Nanobody mutations against a Kocuria palustris S-layer homology protein

The target is the S-layer homology domain-containing protein from Kocuria palustris.

Target sequence, possibly a single domain: GWSDGTFRPNENIHRDAMAAVAYRMAGSPAYTPPRVSPYRDVAPGSQFYKEITWARSQGLLTGWADGTFRPTADIDRNATAALLYRMSGSPAYTA

Starting nanobody, numbered sequentially along the chain: QVQLQESGGGLVQAGGSLRLSCAASGRIDSDYVMGWFRQAPGKEREFVATVVLIFDITVYADFVKGRFTLSRDNAKNMVYLQMNSLKPEDTAVYYCGAFSLYSYSGSYDNFDYWGQGTQVTVSS

The predicted pose of the binder on its target:
Amino acid sequence: GWSDGTFRPNENIHRDAMAAVAYRMAGSPAYTPPRVSPYRDVAPGSQFYKEITWARSQGLLTGWADGTFRPTADIDRNATAALLYRMSGSPAYTA
Amino acid sequence: QVQLQESGGGLVQAGGSLRLSCAASGRIDSDYVMGWFRQAPGKEREFVATVVLIFDITVYADFVKGRFTLSRDNAKNMVYLQMNSLKPEDTAVYYCGAFSLYSYSGSYDNFDYWGQGTQVTVSS
């Protein structure tokens, strides 16, 4: 069976990858990202640009006051759980 | 590496209930997301519900509106979808899907693994 004892210690997910996880969990809903990035450190056309801007639009992952998203910063287990909990209370998602 | 098998579909009258099961086997553990999707004839596959196994956090599509409940049995590697108050528009093939939290797969538009599907038909 699967249990908490199988969680990988010290394995972190980058914030940009976490946006992609959230997007897939929501069923990869139809979404057109903005032509101009809301973040100084995330260019349009970058690998996770769609997912990052979608997560921002849903209030799931937001940036800092300096206008950055910090896509390669790690997100720890507690922050991951908090994001996912917010998803469980968010408006419904459709593919 | 991961195999998924759905069961529990069938014919039911409007207002009725069904419980779908998804048996997971292979190299799957608690760092996976599992979920249910459905596809009616001529339509795109539609998100129903997902759960992150390690955190037991579930996300539902809006059309569910409390009618469906995702649950699981960790000892049996099973995920369930309890479907109540079924409507004719719930008629579809229901699929179980899965992906790992820590895998950077190349497909962000879809889950990495899918079952074969189980038919649910709701008559009026």

All structures and binding effects here are computed, and however reasonable they look, none has been measured.

The first candidate changes binder Thr50 to Asp and Phe99 to Tyr. Thr50 rests on target Met25 and hydrogen-bonds to its backbone, while Phe99 lies against target Val21 and Arg24. The pair comes out behind the starting design in the prediction, with no reliable binding pose. Burying a charge beside the methionine may be costly.

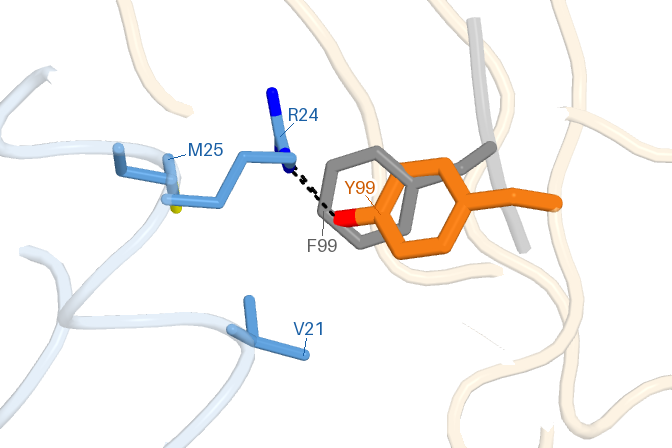
Phe99 to Tyr, with the old side chain gray, the new one orange, and target Val21, Arg24 and Met25 blue. Only one of the repeated predictions is pictured each time, with dashes for its possible hydrogen bonds; the text follows the consensus of the predictions, so the two can differ.

Binder Asn110 to Phe replaces a CDR3 residue that makes a backbone hydrogen bond to target Arg24. In the prediction it falls behind the incumbent, the best design so far. The complex cannot be placed confidently, perhaps because the ring is too bulky here.

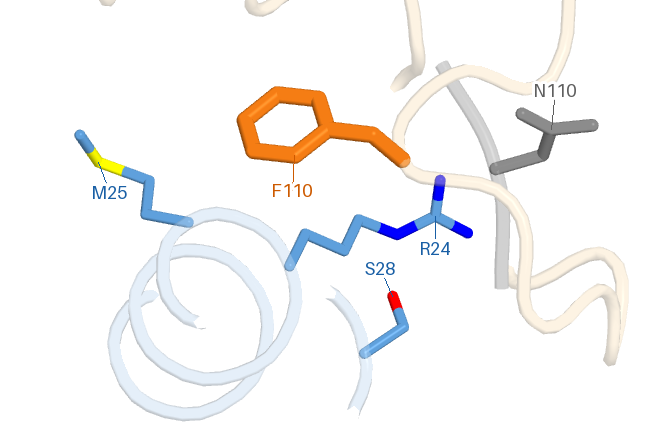
Asn110 to Phe, with target Arg24, Met25 and Ser28.

Binder Ser30 to Arg comes with Phe55 to Leu. Ser30 grazes the target around Trp2, and Phe55 covers target Arg77, Thr80, Ala81 and Leu84. This candidate comes out behind, its pose uncertain. Leucine may cover that helix less well, though the arginine could also be responsible.

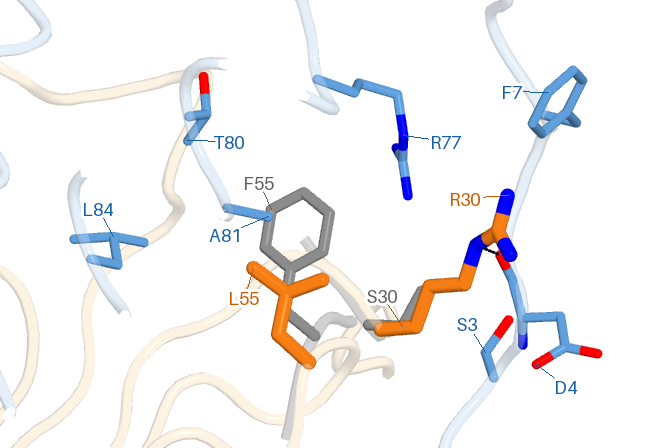
Ser30 to Arg and Phe55 to Leu, with target Ser3, Phe7, Arg77 and Leu84.

The next mutations are binder Ile28 to Glu and Tyr104 to Asn, at residues touching target Trp2 and Ala17 respectively. The prediction puts them behind and offers no dependable pose. A carboxylate is plausibly a poor substitute for a hydrocarbon against tryptophan.

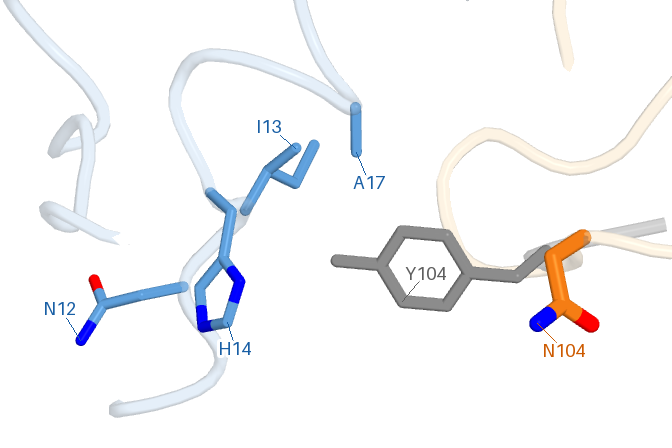
Tyr104 to Asn, overlaid on the incumbent's pose, with target His14 and Ala17.

Binder Phe55 to Val shrinks the side chain on the target's Arg77 to Leu84 stretch, while Ser103 to Ala alters one that skims target Arg24. Together they come out behind. Their contacts are uncertain, but losing the ring is again a reasonable suspect.

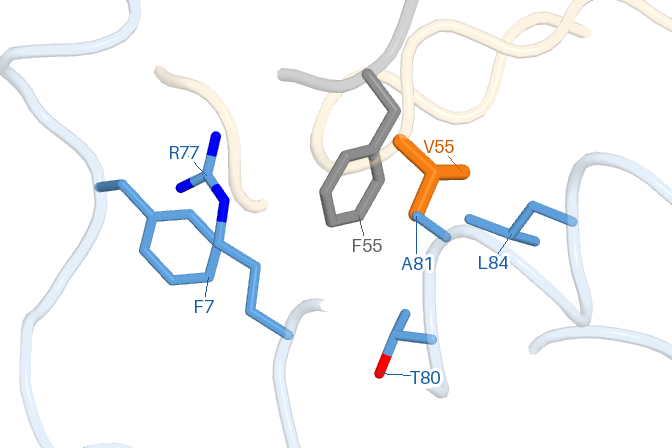
Phe55 to Val, overlaid on the incumbent's pose, with target Arg77, Thr80 and Leu84.

In the binder's CDR3, Tyr102 to Asn and Tyr104 to Arg replace one ring lying on target Arg8, Glu11 and Ile13 and another on Ala17. The predicted result is about level, so the incumbent stays. Arg104 forms a salt bridge with target Asp16, while Asn102 only brushes Glu11. The new charge pair may offset lost packing.

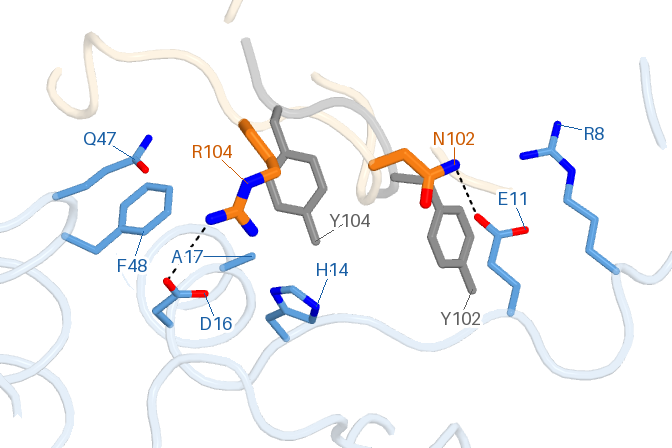
Tyr102 to Asn and Tyr104 to Arg, with target Arg8, Glu11, Asp16 and Ala17.

Binder Val52 to Leu lengthens a CDR2 side chain touching target Met25 and Leu84, and Tyr104 to His changes the ring on target Ala17. This candidate comes out ahead in the prediction and becomes the incumbent. Leu52 keeps both partners, whereas His104 hardly reaches Ala17. Leucine may fill the hydrophobic space better, but neither mutation is tested alone.

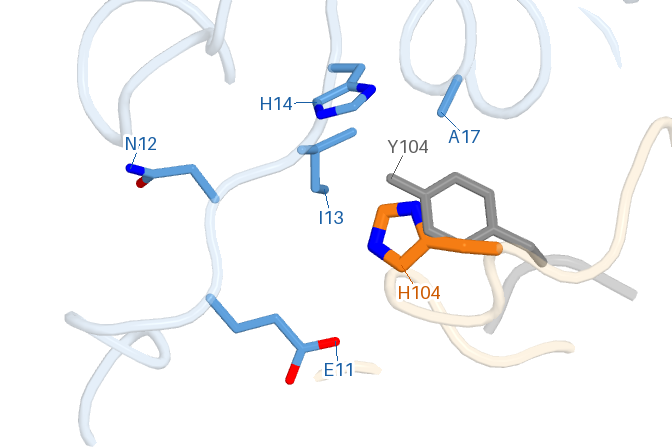
Tyr104 to His, with target Ile13, His14 and Ala17.

Binder Tyr102, now against target Arg8 and Glu11, changes to Ile. The mutation comes out behind. Ile102 retains only Glu11, and binder Asp31 loses its salt bridge to Arg8, suggesting that the tyrosine helps position that arginine.

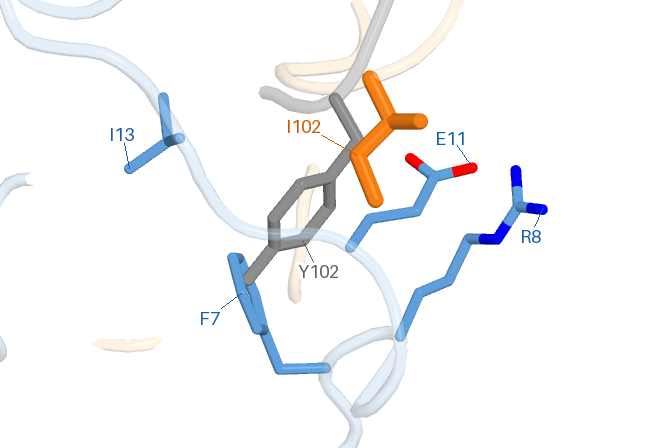
Tyr102 to Ile, with target Arg8, Glu11 and Ile13.

Binder Leu52 to Ile moves a side-chain branch beside target Met25 and Leu84, while Tyr108 to Lys replaces a ring on target Arg24. The prediction leaves this pair far behind, without a trustworthy pose. Lysine may repel the arginine, or isoleucine may fit poorly.

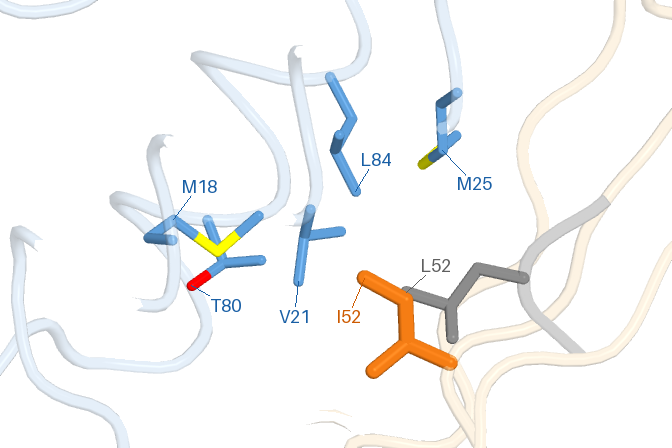
Leu52 to Ile, with target Met25 and Leu84.

Binder Phe99 to Leu is paired with Asp112 to Leu. Phe99 contacts target Val21 and Arg24, and Asp112 forms a salt bridge with that same arginine. The candidate comes out far behind, and no convincing complex emerges. Arg24 probably suffers from losing both an aromatic face and a countercharge.

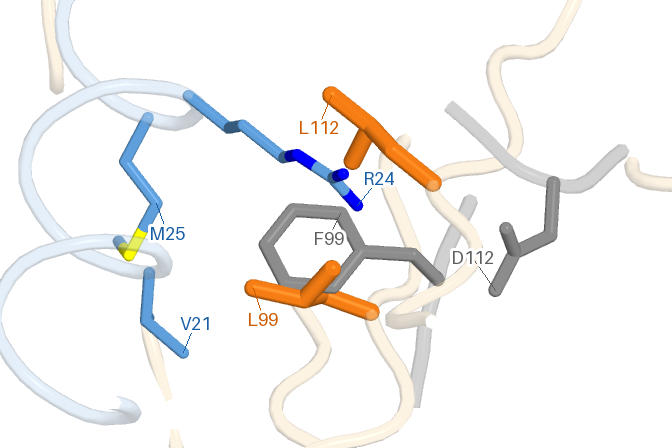
Phe99 to Leu and Asp112 to Leu, with target Val21, Arg24 and Met25.

Binder Val33 to Leu adds bulk against target Met25, and Phe99 to Val removes some over target Val21 and Arg24. They land far behind in the prediction, with the pose unresolved. Extra volume at one position apparently cannot replace a ring at the other.

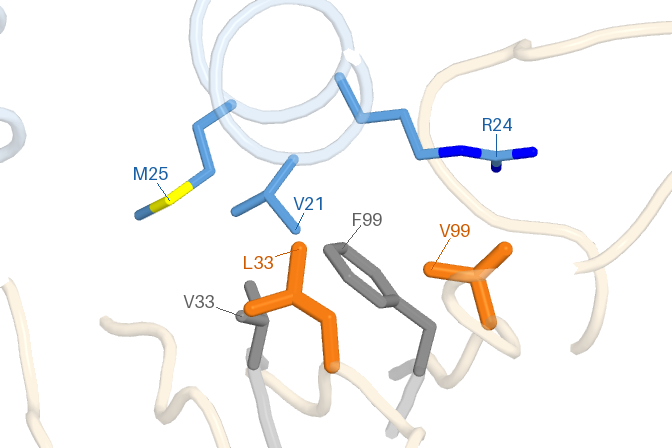
Val33 to Leu and Phe99 to Val, with target Val21, Arg24 and Met25.

Binder Ile54 to Ser puts a small polar residue where CDR2 leans on target Phe7. It comes out ahead and is carried forward. Ser54 makes a backbone-to-backbone hydrogen bond with target Gly5, and binder Asn77 gains a hydrogen bond to target Trp2. A smaller side chain may let the loops approach more closely.

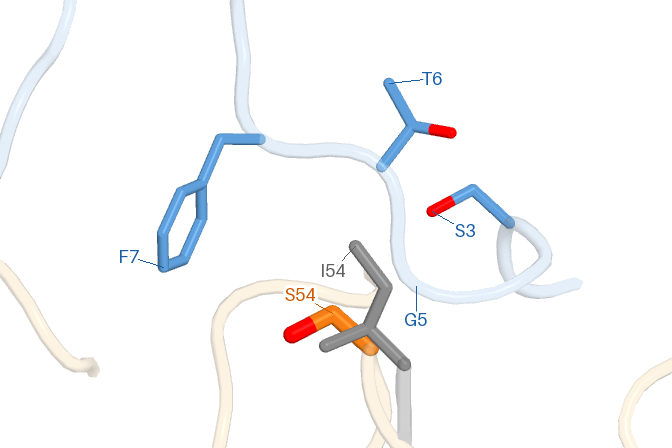
Ile54 to Ser, with target Gly5 and Phe7.

Binder Ser54 to Gln then lengthens the residue bonded to target Gly5. The prediction places it behind. Gln54 rests against target Arg77 and lacks the backbone bond, which suggests that small size matters more here than polarity alone.

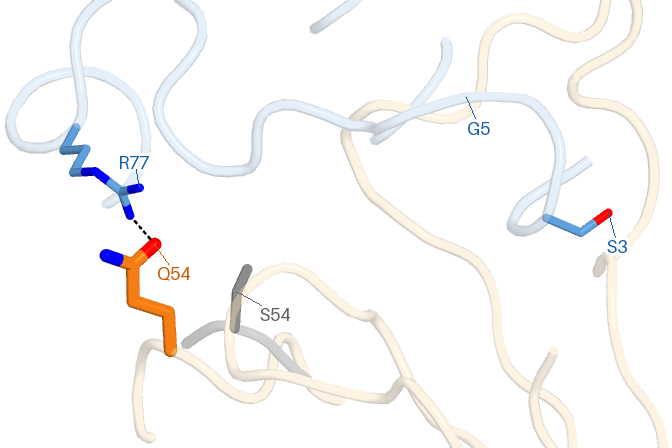
Ser54 to Gln, with target Ser3, Gly5 and Arg77.

Binder Leu53 to Phe and Asn110 to Arg alter a residue against target Trp2 and one with a backbone bond to target Arg24. This candidate comes out far behind. Arg110 keeps the bond, but Phe53 finds no stable partner, and binder Asn74 loses its packing and backbone bond with Trp2. The larger ring may disrupt the tryptophan's pocket, although Arg110 could contribute.

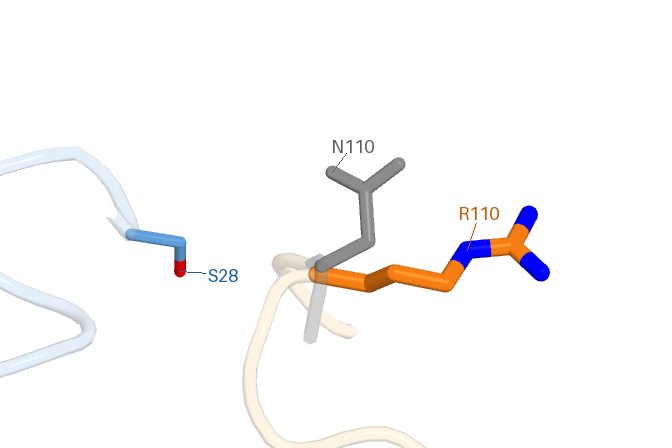
Asn110 to Arg, with target Ser28.

Binder Thr58 to Pro accompanies His104 to Tyr, a return to the starting residue. Thr58 just reaches target Ser88, and His104 has no consistent contact. The pair comes out ahead in the prediction, and both are kept. Pro58 and Tyr104 only graze target Ser88 and Gln47. Binder Ser54 gains a backbone hydrogen bond to target Arg77, while binder Leu52 leaves target Leu84. Proline might stiffen CDR2, but the direct contacts do not explain the gain.

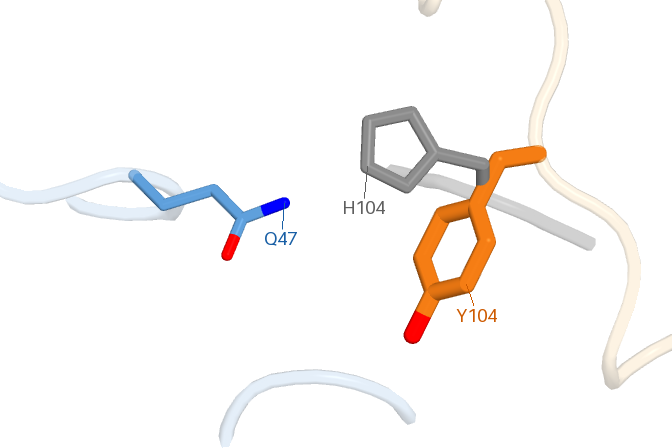
His104 to Tyr, with target Gln47.

Binder Leu101 to Phe enlarges a side chain on target Ile13 and Val21. It comes out behind. The ring additionally reaches target Phe7 and Met18, but binder Ser30 loses contact with target Trp2. The added bulk may displace neighbouring parts of the interface.

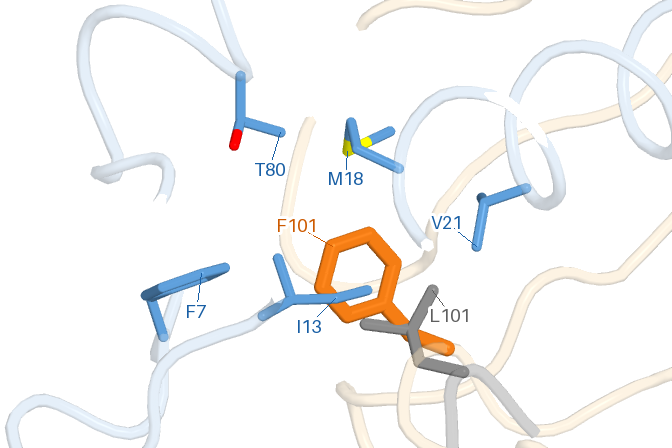
Leu101 to Phe, with target Phe7, Ile13, Met18 and Val21.

Binder Val33 to Thr swaps a methyl for a hydroxyl against target Met25. In the prediction this ends up behind. Thr33 still touches Met25, but binder Asp109 loses its bonds to target Ser28 and Lys50. The methionine probably prefers a nonpolar neighbour.

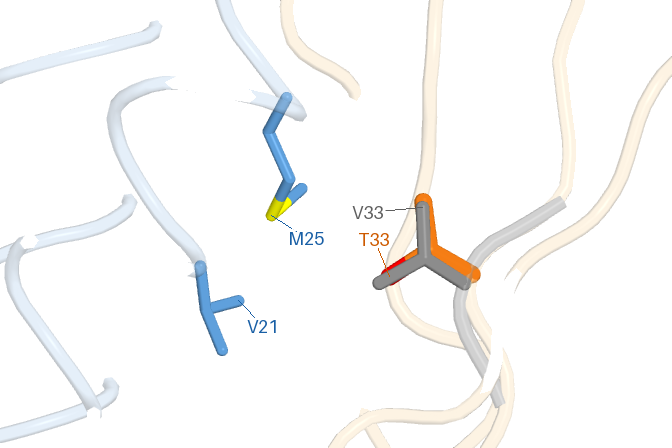
Val33 to Thr, with target Val21 and Met25.

Binder Asp31 to Asn neutralizes a salt-bridge partner of target Arg8, and Tyr102 to Arg replaces a ring now only skimming the target around Glu11. The candidate comes out roughly even and is not adopted. Arg102 pairs with Glu11 while Asn31 scarcely meets Arg8, so one salt bridge seems to replace another.

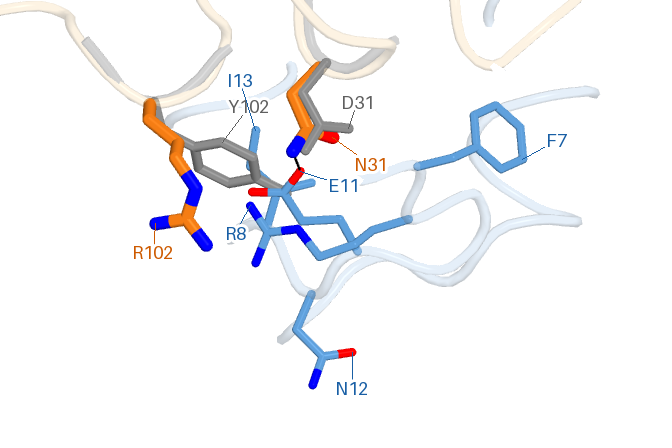
Asp31 to Asn and Tyr102 to Arg, with target Arg8 and Glu11.

Binder Pro58 to Asn, at a glancing contact with target Ser88, joins Phe99 to Trp over target Val21 and Arg24. The prediction has them behind. Trp99 also reaches target Met25, but binder Thr50 loses its packing there, and binder Asp109 loses its salt bridge to target Lys50. Crowding or a looser CDR2 could be responsible.

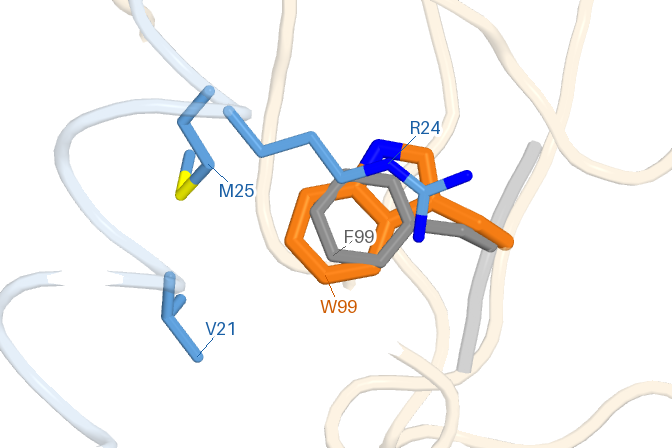
Phe99 to Trp, with target Val21, Arg24 and Met25.

The best design carries Val52 to Leu, Ile54 to Ser and Thr58 to Pro, all in CDR2. It comes out far ahead of the start in the prediction, with a confidently modelled interface.

Its sequence is: QVQLQESGGGLVQAGGSLRLSCAASGRIDSDYVMGWFRQAPGKEREFVATVLLSFDIPVYADFVKGRFTLSRDNAKNMVYLQMNSLKPEDTAVYYCGAFSLYSYSGSYDNFDYWGQGTQVTVSS

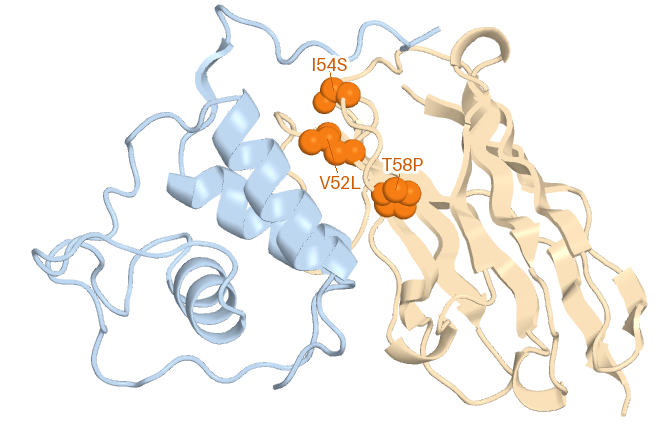
The whole final complex, with the target pale blue, the binder pale orange and the changed side chains as orange spheres.

The predictions favor a binder that covers the target's helices with closely fitted nonpolar side chains: Val33 and Leu52 on target Met25, Leu101 on target Val21, and Phe55 and Ile57 on target Ala81 and Leu84. Binder Thr50 adds a hydrogen bond to the Met25 backbone. Target Arg24 is met by binder Phe99, Asn110 and Asp112, which supply a ring, a backbone bond and a negative charge. Target Trp2 sits among binder Ile28, Met34, Leu53, Asn74 and Asn77. A small residue is preferred at binder position 54, while 102 and 104 appear to tolerate some polar replacements.

The predictions discourage extra bulk at binder positions 101 and 110, a hydroxyl at 33 and isoleucine at 102. Every candidate replacing Leu53, Phe55 or Phe99 also comes out behind, though always with a second mutation. Touching more target residues does not by itself improve predicted binding.